The target is an ACBP domain protein from unclassified viruses.

Target sequence: MSSHTDLEIQTTFQRWVDYVKSVIHVKNDDYVIERDVLLDIYANYKQATEGDAPTKAPPVWDPKGRIKHNAWANLRGKSTRQAMLDYIYVVSEAYADGTKALAT

Starting nanobody (VHH), numbered sequentially along the chain: QVQLVESGGGLVQAGGSLRLSCAASGRAVILLWMGWFRQAQGKEREFVATISWYRGKTYYTNSVKGRFTISRDDATNTVYLQMNSLKPEDTAIYYCAADNPGPSARRQAAEGVGYWGQGTQVTVSS

The two are predicted to dock like this:
């Protein structure tokens, strides 16, 4: 058991969360991010911060809510630690490589 | 703290092949990407190829596309560079590289590298 390892993951997770929040209000013209990647970011964030998705899905008249819920629910059983790591992996590929993704 | 150890360099004739290996060891808790840079005599260190750990997405500099293939083995934290159809202009010291895992890490710039290997010489004759 390494408290230093857990602290490093949590600290890095929070730095990326803060980074993503800082760029969310800039148009994604500099970042081409696919919808399925955005759902992965959302789902791992929710899994990391709130754990497993509730069993009750949103109502059928809320299709956006059901899509988000399903993405989150697909992660059921994923530990907080693994969800933080997967969030870091997904956002680092989506946001930190934006200049590379925009270059032809 | 990550330690990178390259192997597989050597002397080969033009048109030949080499396979470079790089094993990562140490206390890397978060590893976002690994890759290869090279430095020819009298030139700046340049990007060759990277592979991300998330989905295994690969990136190559234009001069090696179609000839070089980067791959990984997650079980051993090892990355490989298969170099086919080698040319004399591929002669360089090849450096294994790994990320610094914070925001704004760039995979194609030396400034984004957190850890370097010691380098392995690749020499392509004639």
């Amino acid at each position: 058991m390494s408290s230093h390892t857990d602290l490093e993951i949590q600290t890095t997770f929070q730095r990326w969360v803060d980074y993503v929040k800082s760029v969310i209000h800039v148009k994604n013209d500099d970042y081409v991010i696919e919808r399925d990647v955005l759902l992965d970011i959302y789902a791992n964030y929710k899994q990391a911060t709130e754990g497993d998705a509730p069993t009750k899905a949103p109502p059928v008249w809320d299709p956006k809510g059901r899509i988000k819920h399903n993405a989150w629910a697909n992660l059921r059983g994923k530990s907080t630690r693994q969800a933080m790591l997967d969030y870091i992996y997904v956002v680092s590929e989506a946001y930190a490589d934006g200049t590379k993704a925009l270059a032809t | 703290q990550v330690q990178l150890v390259e192997s597989g360099g050597g002397l080969v004739q033009a048109g030949g092949s080499l396979r470079l290996s790089c094993a990562a060891s140490g206390r890397a808790v978060i590893l976002l990407w690994m890759g290869w840079f090279r430095q020819a005599q009298g030139k700046e260190r340049e990007f060759v190829a990277t592979i991300s750990w998330y989905r295994g997405k690969t990136y190559y500099t234009n001069s090696v596309k179609g000839r070089f293939t980067i791959s990984r083995d997650d079980a051993t934290n090892t990355v490989y560079l298969q170099m086919n159809s080698l040319k004399p202009e591929d002669t360089a010291i090849y450096y294994c590289a790994a990320d610094n895992p914070g925001p704004s890490a760039r995979r194609q710039a030396a400034e984004g590298v957190g850890y370097w290997g010691q380098g392995t010489q690749v020499t392509v004759s004639s």

All structures and effects on binding described here are computed, not measured.

## Variant 1: D99G and R106N

Both mutations remove a charge from the binder's CDR3, where neither D99 nor R106 keeps a lasting contact with the target. The variant is predicted to improve on the starting design, so it becomes the reference, the best design so far and the basis for further mutations.

G99 and N106 also stay clear of the target, while binder Y59 comes to rest against target D97. An indirect effect on loop shape is possible, but neither mutation can be credited alone.

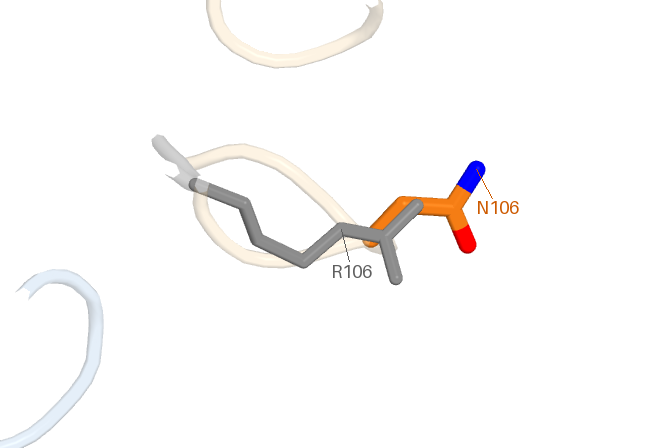
R106N with the old side chain in gray and the new one in orange; target residues, blue in these close-ups, are too distant to appear. These views use one predicted model apiece and draw its polar contacts as dashes; some don't hold up in repeat predictions, and the text doesn't count them.

## Variant 2: L32S and Y59F

Binder L32, in CDR1, lies against target Y89 and S92, and Y59, in CDR2, against target D97. The predicted effect is strongly unfavorable for binding.

No reliable bound arrangement emerges. Serine offers much less hydrophobic surface than leucine, and phenylalanine lacks tyrosine's hydroxyl. Either loss could matter.

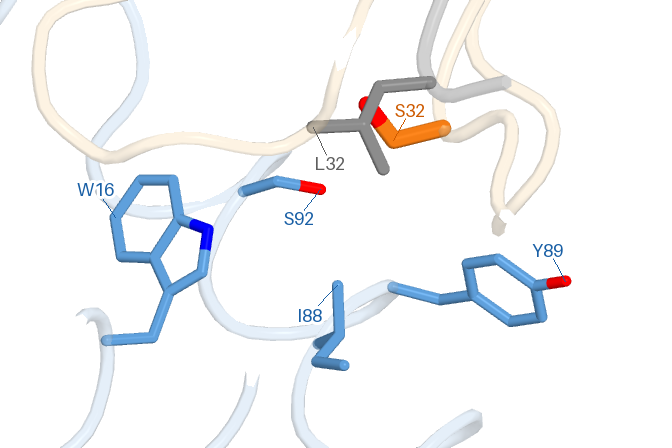
L32S beside target W16, I88, Y89 and S92.

## Variant 3: P103T and R107W

In CDR3, P103 nestles against target R15, W16 and Y19, while R107 only grazes target A96. With these mutations in place, predicted binding is far weaker than for the reference.

The model cannot place this variant convincingly. Threonine gives up a rigid ring well suited to aromatic neighbors, and tryptophan replaces a flexible cation with a bulky neutral group. Either or both may be responsible.

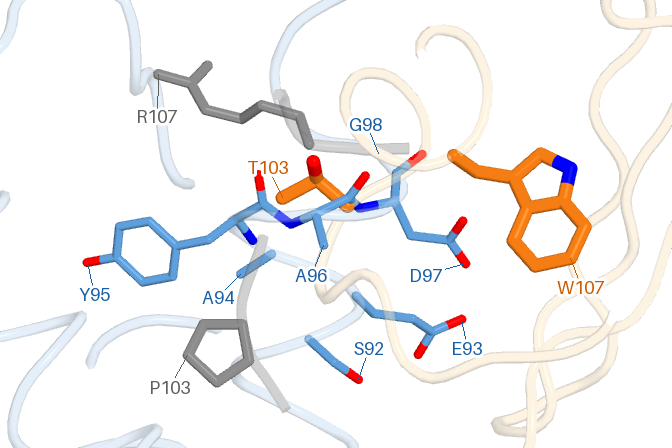
P103T and R107W on the reference pose, with target residues S92 through G98.

## Variant 4: Y59Q and Q108R

Binder Y59 rests against target D97, which Q108 of CDR3 brushes lightly. The prediction shows essentially no change from the reference, and neither mutation is kept.

Q59 hydrogen-bonds to D97, R108 finds no stable partner, and binder L32 gains contact with target W16. The new polar interaction may simply offset the lost aromatic packing.

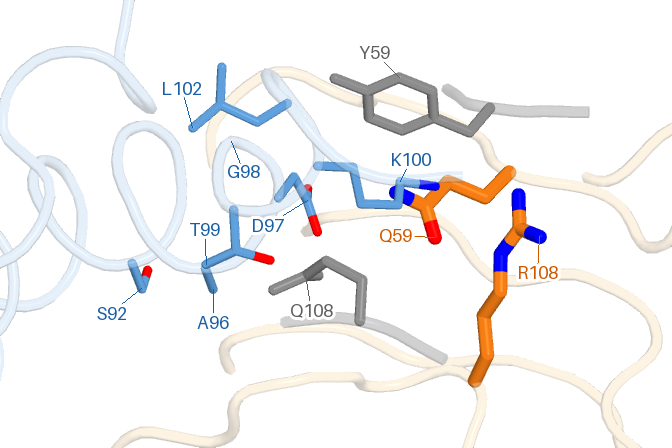
Y59Q and Q108R near target S92, A96, D97, G98, T99, K100 and L102.

## Variant 5: A109S

A109, in CDR3, makes no persistent contact with the target. The computed effect is neutral for binding, so the reference stands.

S109 does not engage the target either, and a hydroxyl with no partner probably has little to add.

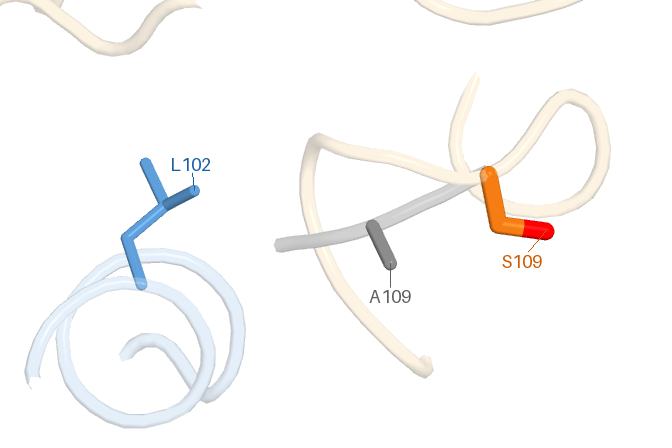
A109S with target L102.

## Variant 6: W53R and Q108I

W53, in CDR2, has no regular partner on the target, and binder Q108 just skims target D97. With both replaced, binding is predicted to be stronger, and this variant becomes the reference.

R53 lies against target Y89, while I108 forms no lasting contact. Binder Y54 gains packing with target V37 and a hydrogen bond to D40, binder R55 adds a salt bridge to target D36, and binder Y59 leaves target D97. Arginine suits an aromatic neighbor on an acidic surface, so CDR2 may be seated better, although the two mutations cannot be separated.

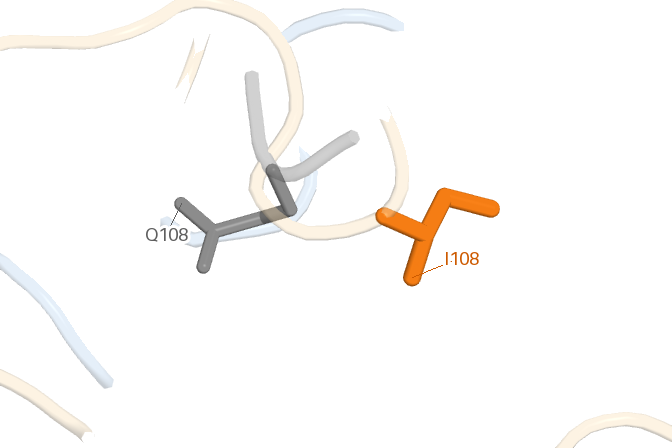
Q108I, with no target residue near enough to be drawn.

## Variant 7: S52R

S52, in CDR2, hydrogen-bonds to target E93. Its replacement is predicted to be a large step back from the reference.

R52 does pack against E93 and form a salt bridge with it, and binder V29 gains a backbone hydrogen bond to target Y89. However, binder R107 loses its own salt bridge to E93, and binder Y59 loses its packing there. The long arginine seems to displace existing partners, so an attractive new charge pair can come at a net cost.

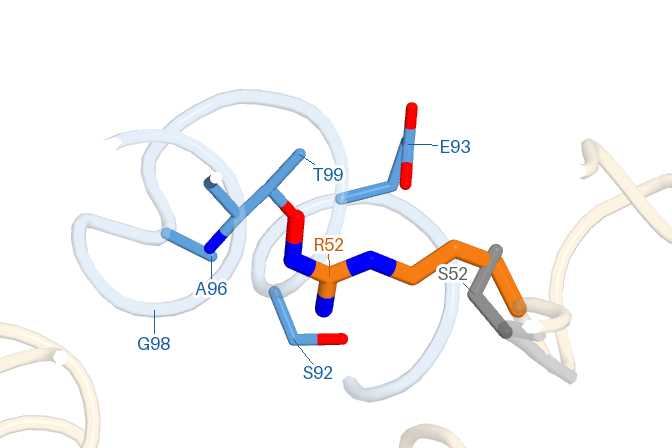
S52R among target S92, E93, A96, G98 and T99.

## Variant 8: P101L

The backbone of P101, in CDR3, hydrogen-bonds to target W16. The modelled effect on binding is highly unfavorable.

The variant has no dependable pose. Leucine retains the backbone carbonyl, so the likelier problem is its added bulk or the loss of the proline ring that holds the loop in shape.

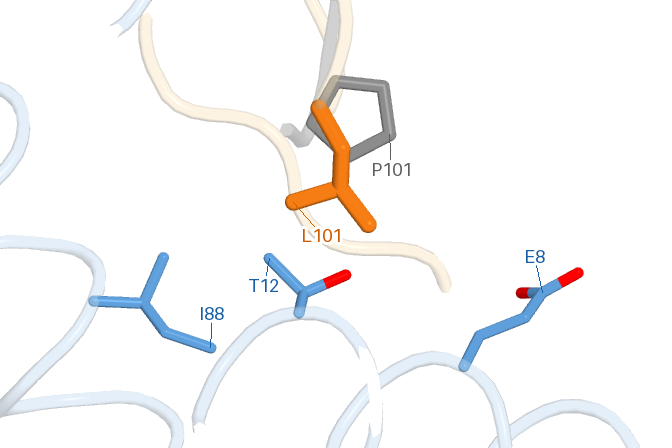
P101L near target E8, T12 and I88.

## Variant 9: R53H and P101Y

Binder R53 leans on target Y89, and binder P101 makes the backbone hydrogen bond to target W16. With this pair in place, binding is expected to be much weaker than for the reference.

The complex is too uncertain for contacts to be read. Replacing P101 was already costly with leucine, so tyrosine could explain the result, leaving the effect of the shorter, mostly neutral H53 unknown.

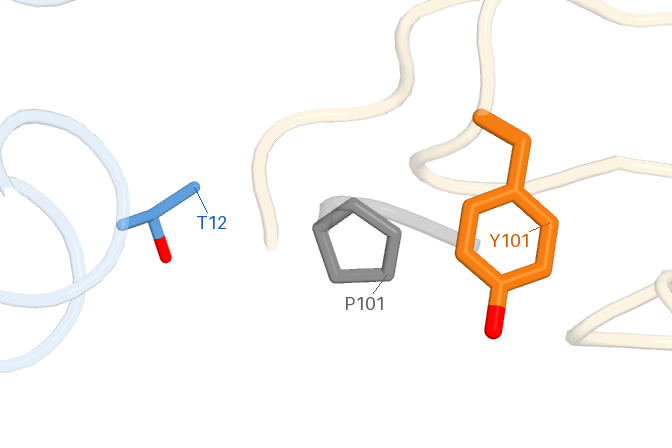
P101Y on the reference pose, beside target T12.

## Variant 10: R55H and R107H

Binder R55, in CDR2, forms salt bridges with target D36 and D40. Binder R107 now forms one with target E93 and hydrogen-bonds to the backbone of target S92. The variant is predicted to fall far behind the reference.

No credible binding mode is found. Histidine has less reach than arginine and is largely uncharged at neutral pH, so both acidic sites probably lose a partner.

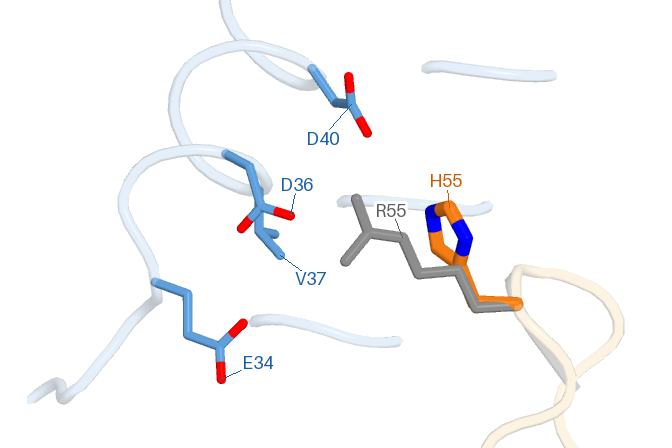
R55H on the reference pose, with target E34, D36, V37 and D40.

## Variant 11: S52D

This mutation again replaces the binder serine that hydrogen-bonds to target E93. The predicted effect is sharply unfavorable for binding.

The variant does not settle into a trustworthy pose. Aspartate would put a negative charge beside E93 and remove a hydrogen-bond donor. Since arginine also fared badly, the position appears to need a small, neutral donor.

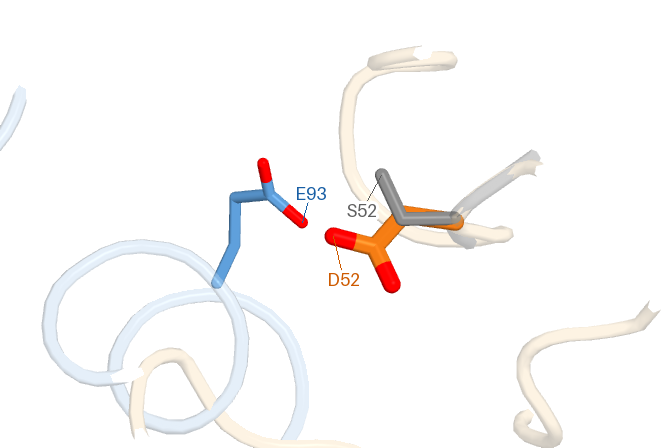
S52D on the reference pose, next to target E93.

## Variant 12: R107G

This time R107, which engages target E93 and the S92 backbone, changes alone. With glycine in place, predicted binding is weaker than for the reference.

G107 holds no contact with the target, and binder Y59 loses both its hydrogen bond and its packing with E93. The arginine therefore seems to support a small network beyond its own salt bridge.

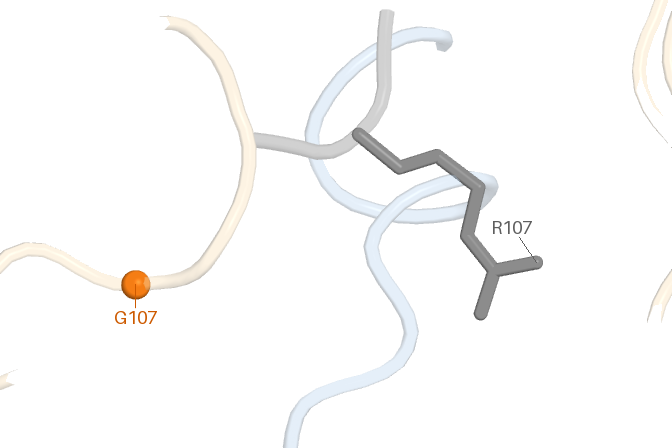
R107G, with no target residue close enough to show.

## Variant 13: G102A

G102 sits between the CDR3 prolines P101 and P103, in glancing contact with target R15 and W16. The variant is a predicted improvement and becomes the reference.

A102 itself only brushes W16, and the larger changes are in CDR1. Binder A28 gains a backbone hydrogen bond to target T5 and packing with E8, and binder I30 meets target L85. Binder V29 leaves target T5 and I9, and I30 also leaves I9. Alanine restricts the backbone more than glycine, so a stiffer CDR3 may change how the binder sits.

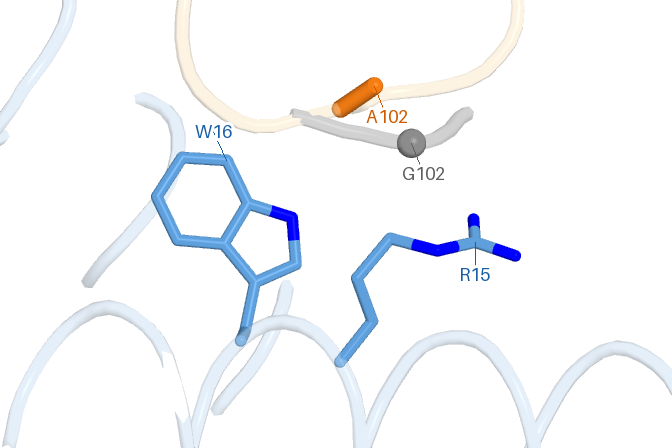
G102A beside target R15 and W16.

## Variant 14: R53K and K57V

In CDR2, R53 rests on target Y89, and K57 makes marginal contact with target E93. The computed effect on binding is very unfavorable.

No bound structure is predicted with confidence. Lysine keeps the charge at position 53 but lacks arginine's flat guanidinium group, while valine removes a positive charge near E93. Their contributions cannot be told apart.

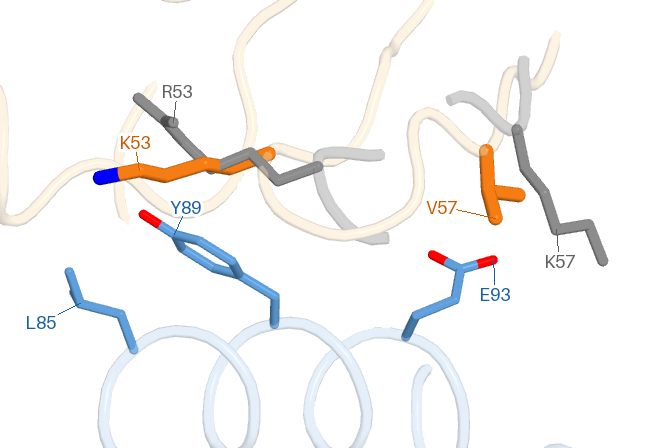
R53K and K57V on the reference pose, with target L85, Y89 and E93.

## Variant 15: P101L

This mutation returns in a reference that now carries A102, where P101 touches target I88 as well as bonding to W16. With leucine in place, binding is again predicted to be far weaker.

The pose shifts: L101 lies against target T12, and binder L32 gains contact with target Y89. Binder R27 loses target H4, and binder A28 loses target T5 and E8. Proline's compact, rigid shape apparently helps position CDR1 as well as its own loop.

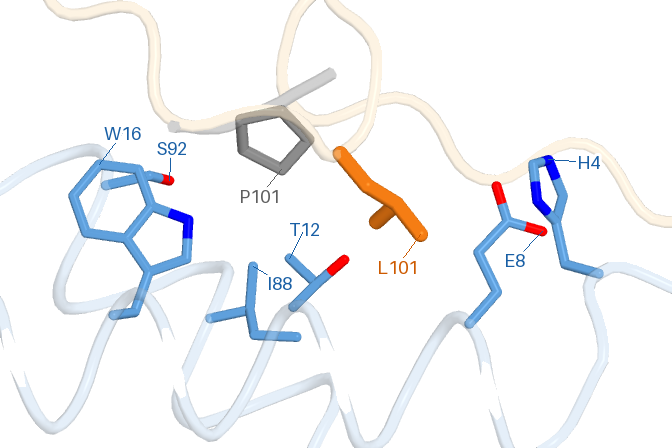
P101L with target H4, E8, T12, W16, I88 and S92.

## Variant 16: G114D

G114, near the end of CDR3, has no sustained contact with the target. The variant is predicted to bind about as well as the reference and is not kept.

D114 also stays off the target, which probably explains why its charge is tolerated. Binder Y54 loses its packing with target D40, at no evident cost.

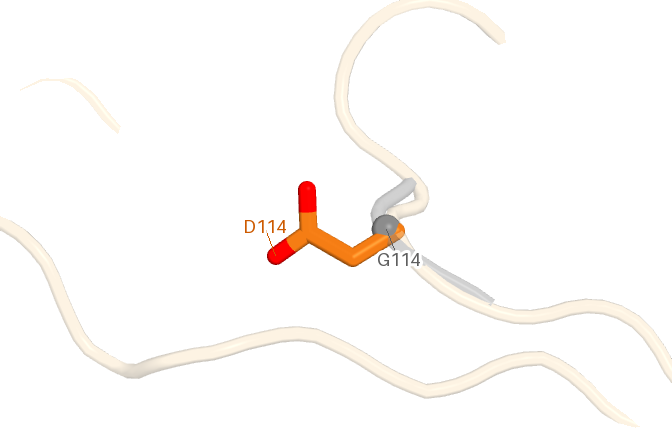
G114D, with no target residue within drawing range.

## The final design

The best design overall is variant 13, which carries W53R, D99G, G102A, R106N and Q108I. Its interface is modelled with confidence, and it is predicted to bind far better than the starting nanobody.

Final sequence: QVQLVESGGGLVQAGGSLRLSCAASGRAVILLWMGWFRQAQGKEREFVATISRYRGKTYYTNSVKGRFTISRDDATNTVYLQMNSLKPEDTAIYYCAAGNPAPSANRIAAEGVGYWGQGTQVTVSS

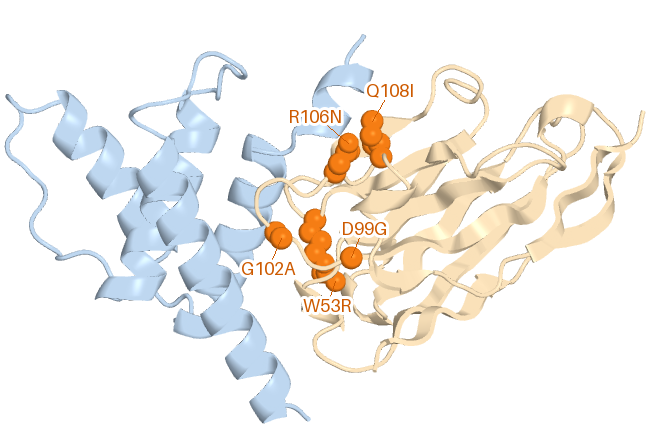
The final complex, with the target in pale blue, the binder in pale orange and side chains that differ from the start as orange spheres.

## What this target wants

The predictions favor long, positively charged side chains at the target's acidic sites: binder R55 for D36 and D40, and binder R107 for E93. Target E93 also takes hydrogen bonds from binder Y59 and from S52, where a small neutral donor is preferred. Binder Y54 spreads its aromatic side chain across target V37, D40, Y89, V90 and E93, and binder R53 rests on target Y89.

Around target W16, the predictions favor a compact, rigid CDR3 made of P101, A102 and P103. Hydrophobic side chains complete the modelled interface, though none was tested alone: binder I30 meets target L85, binder L31 meets target E8, I9 and I88, and binder F47 and I108 meet target L102.

The predictions argue against a charge of either sign at binder position 52, larger residues in place of P101, and removing R107. Changes to L32, R53, R55 and P103 also call for caution, although they fared badly only in pairs.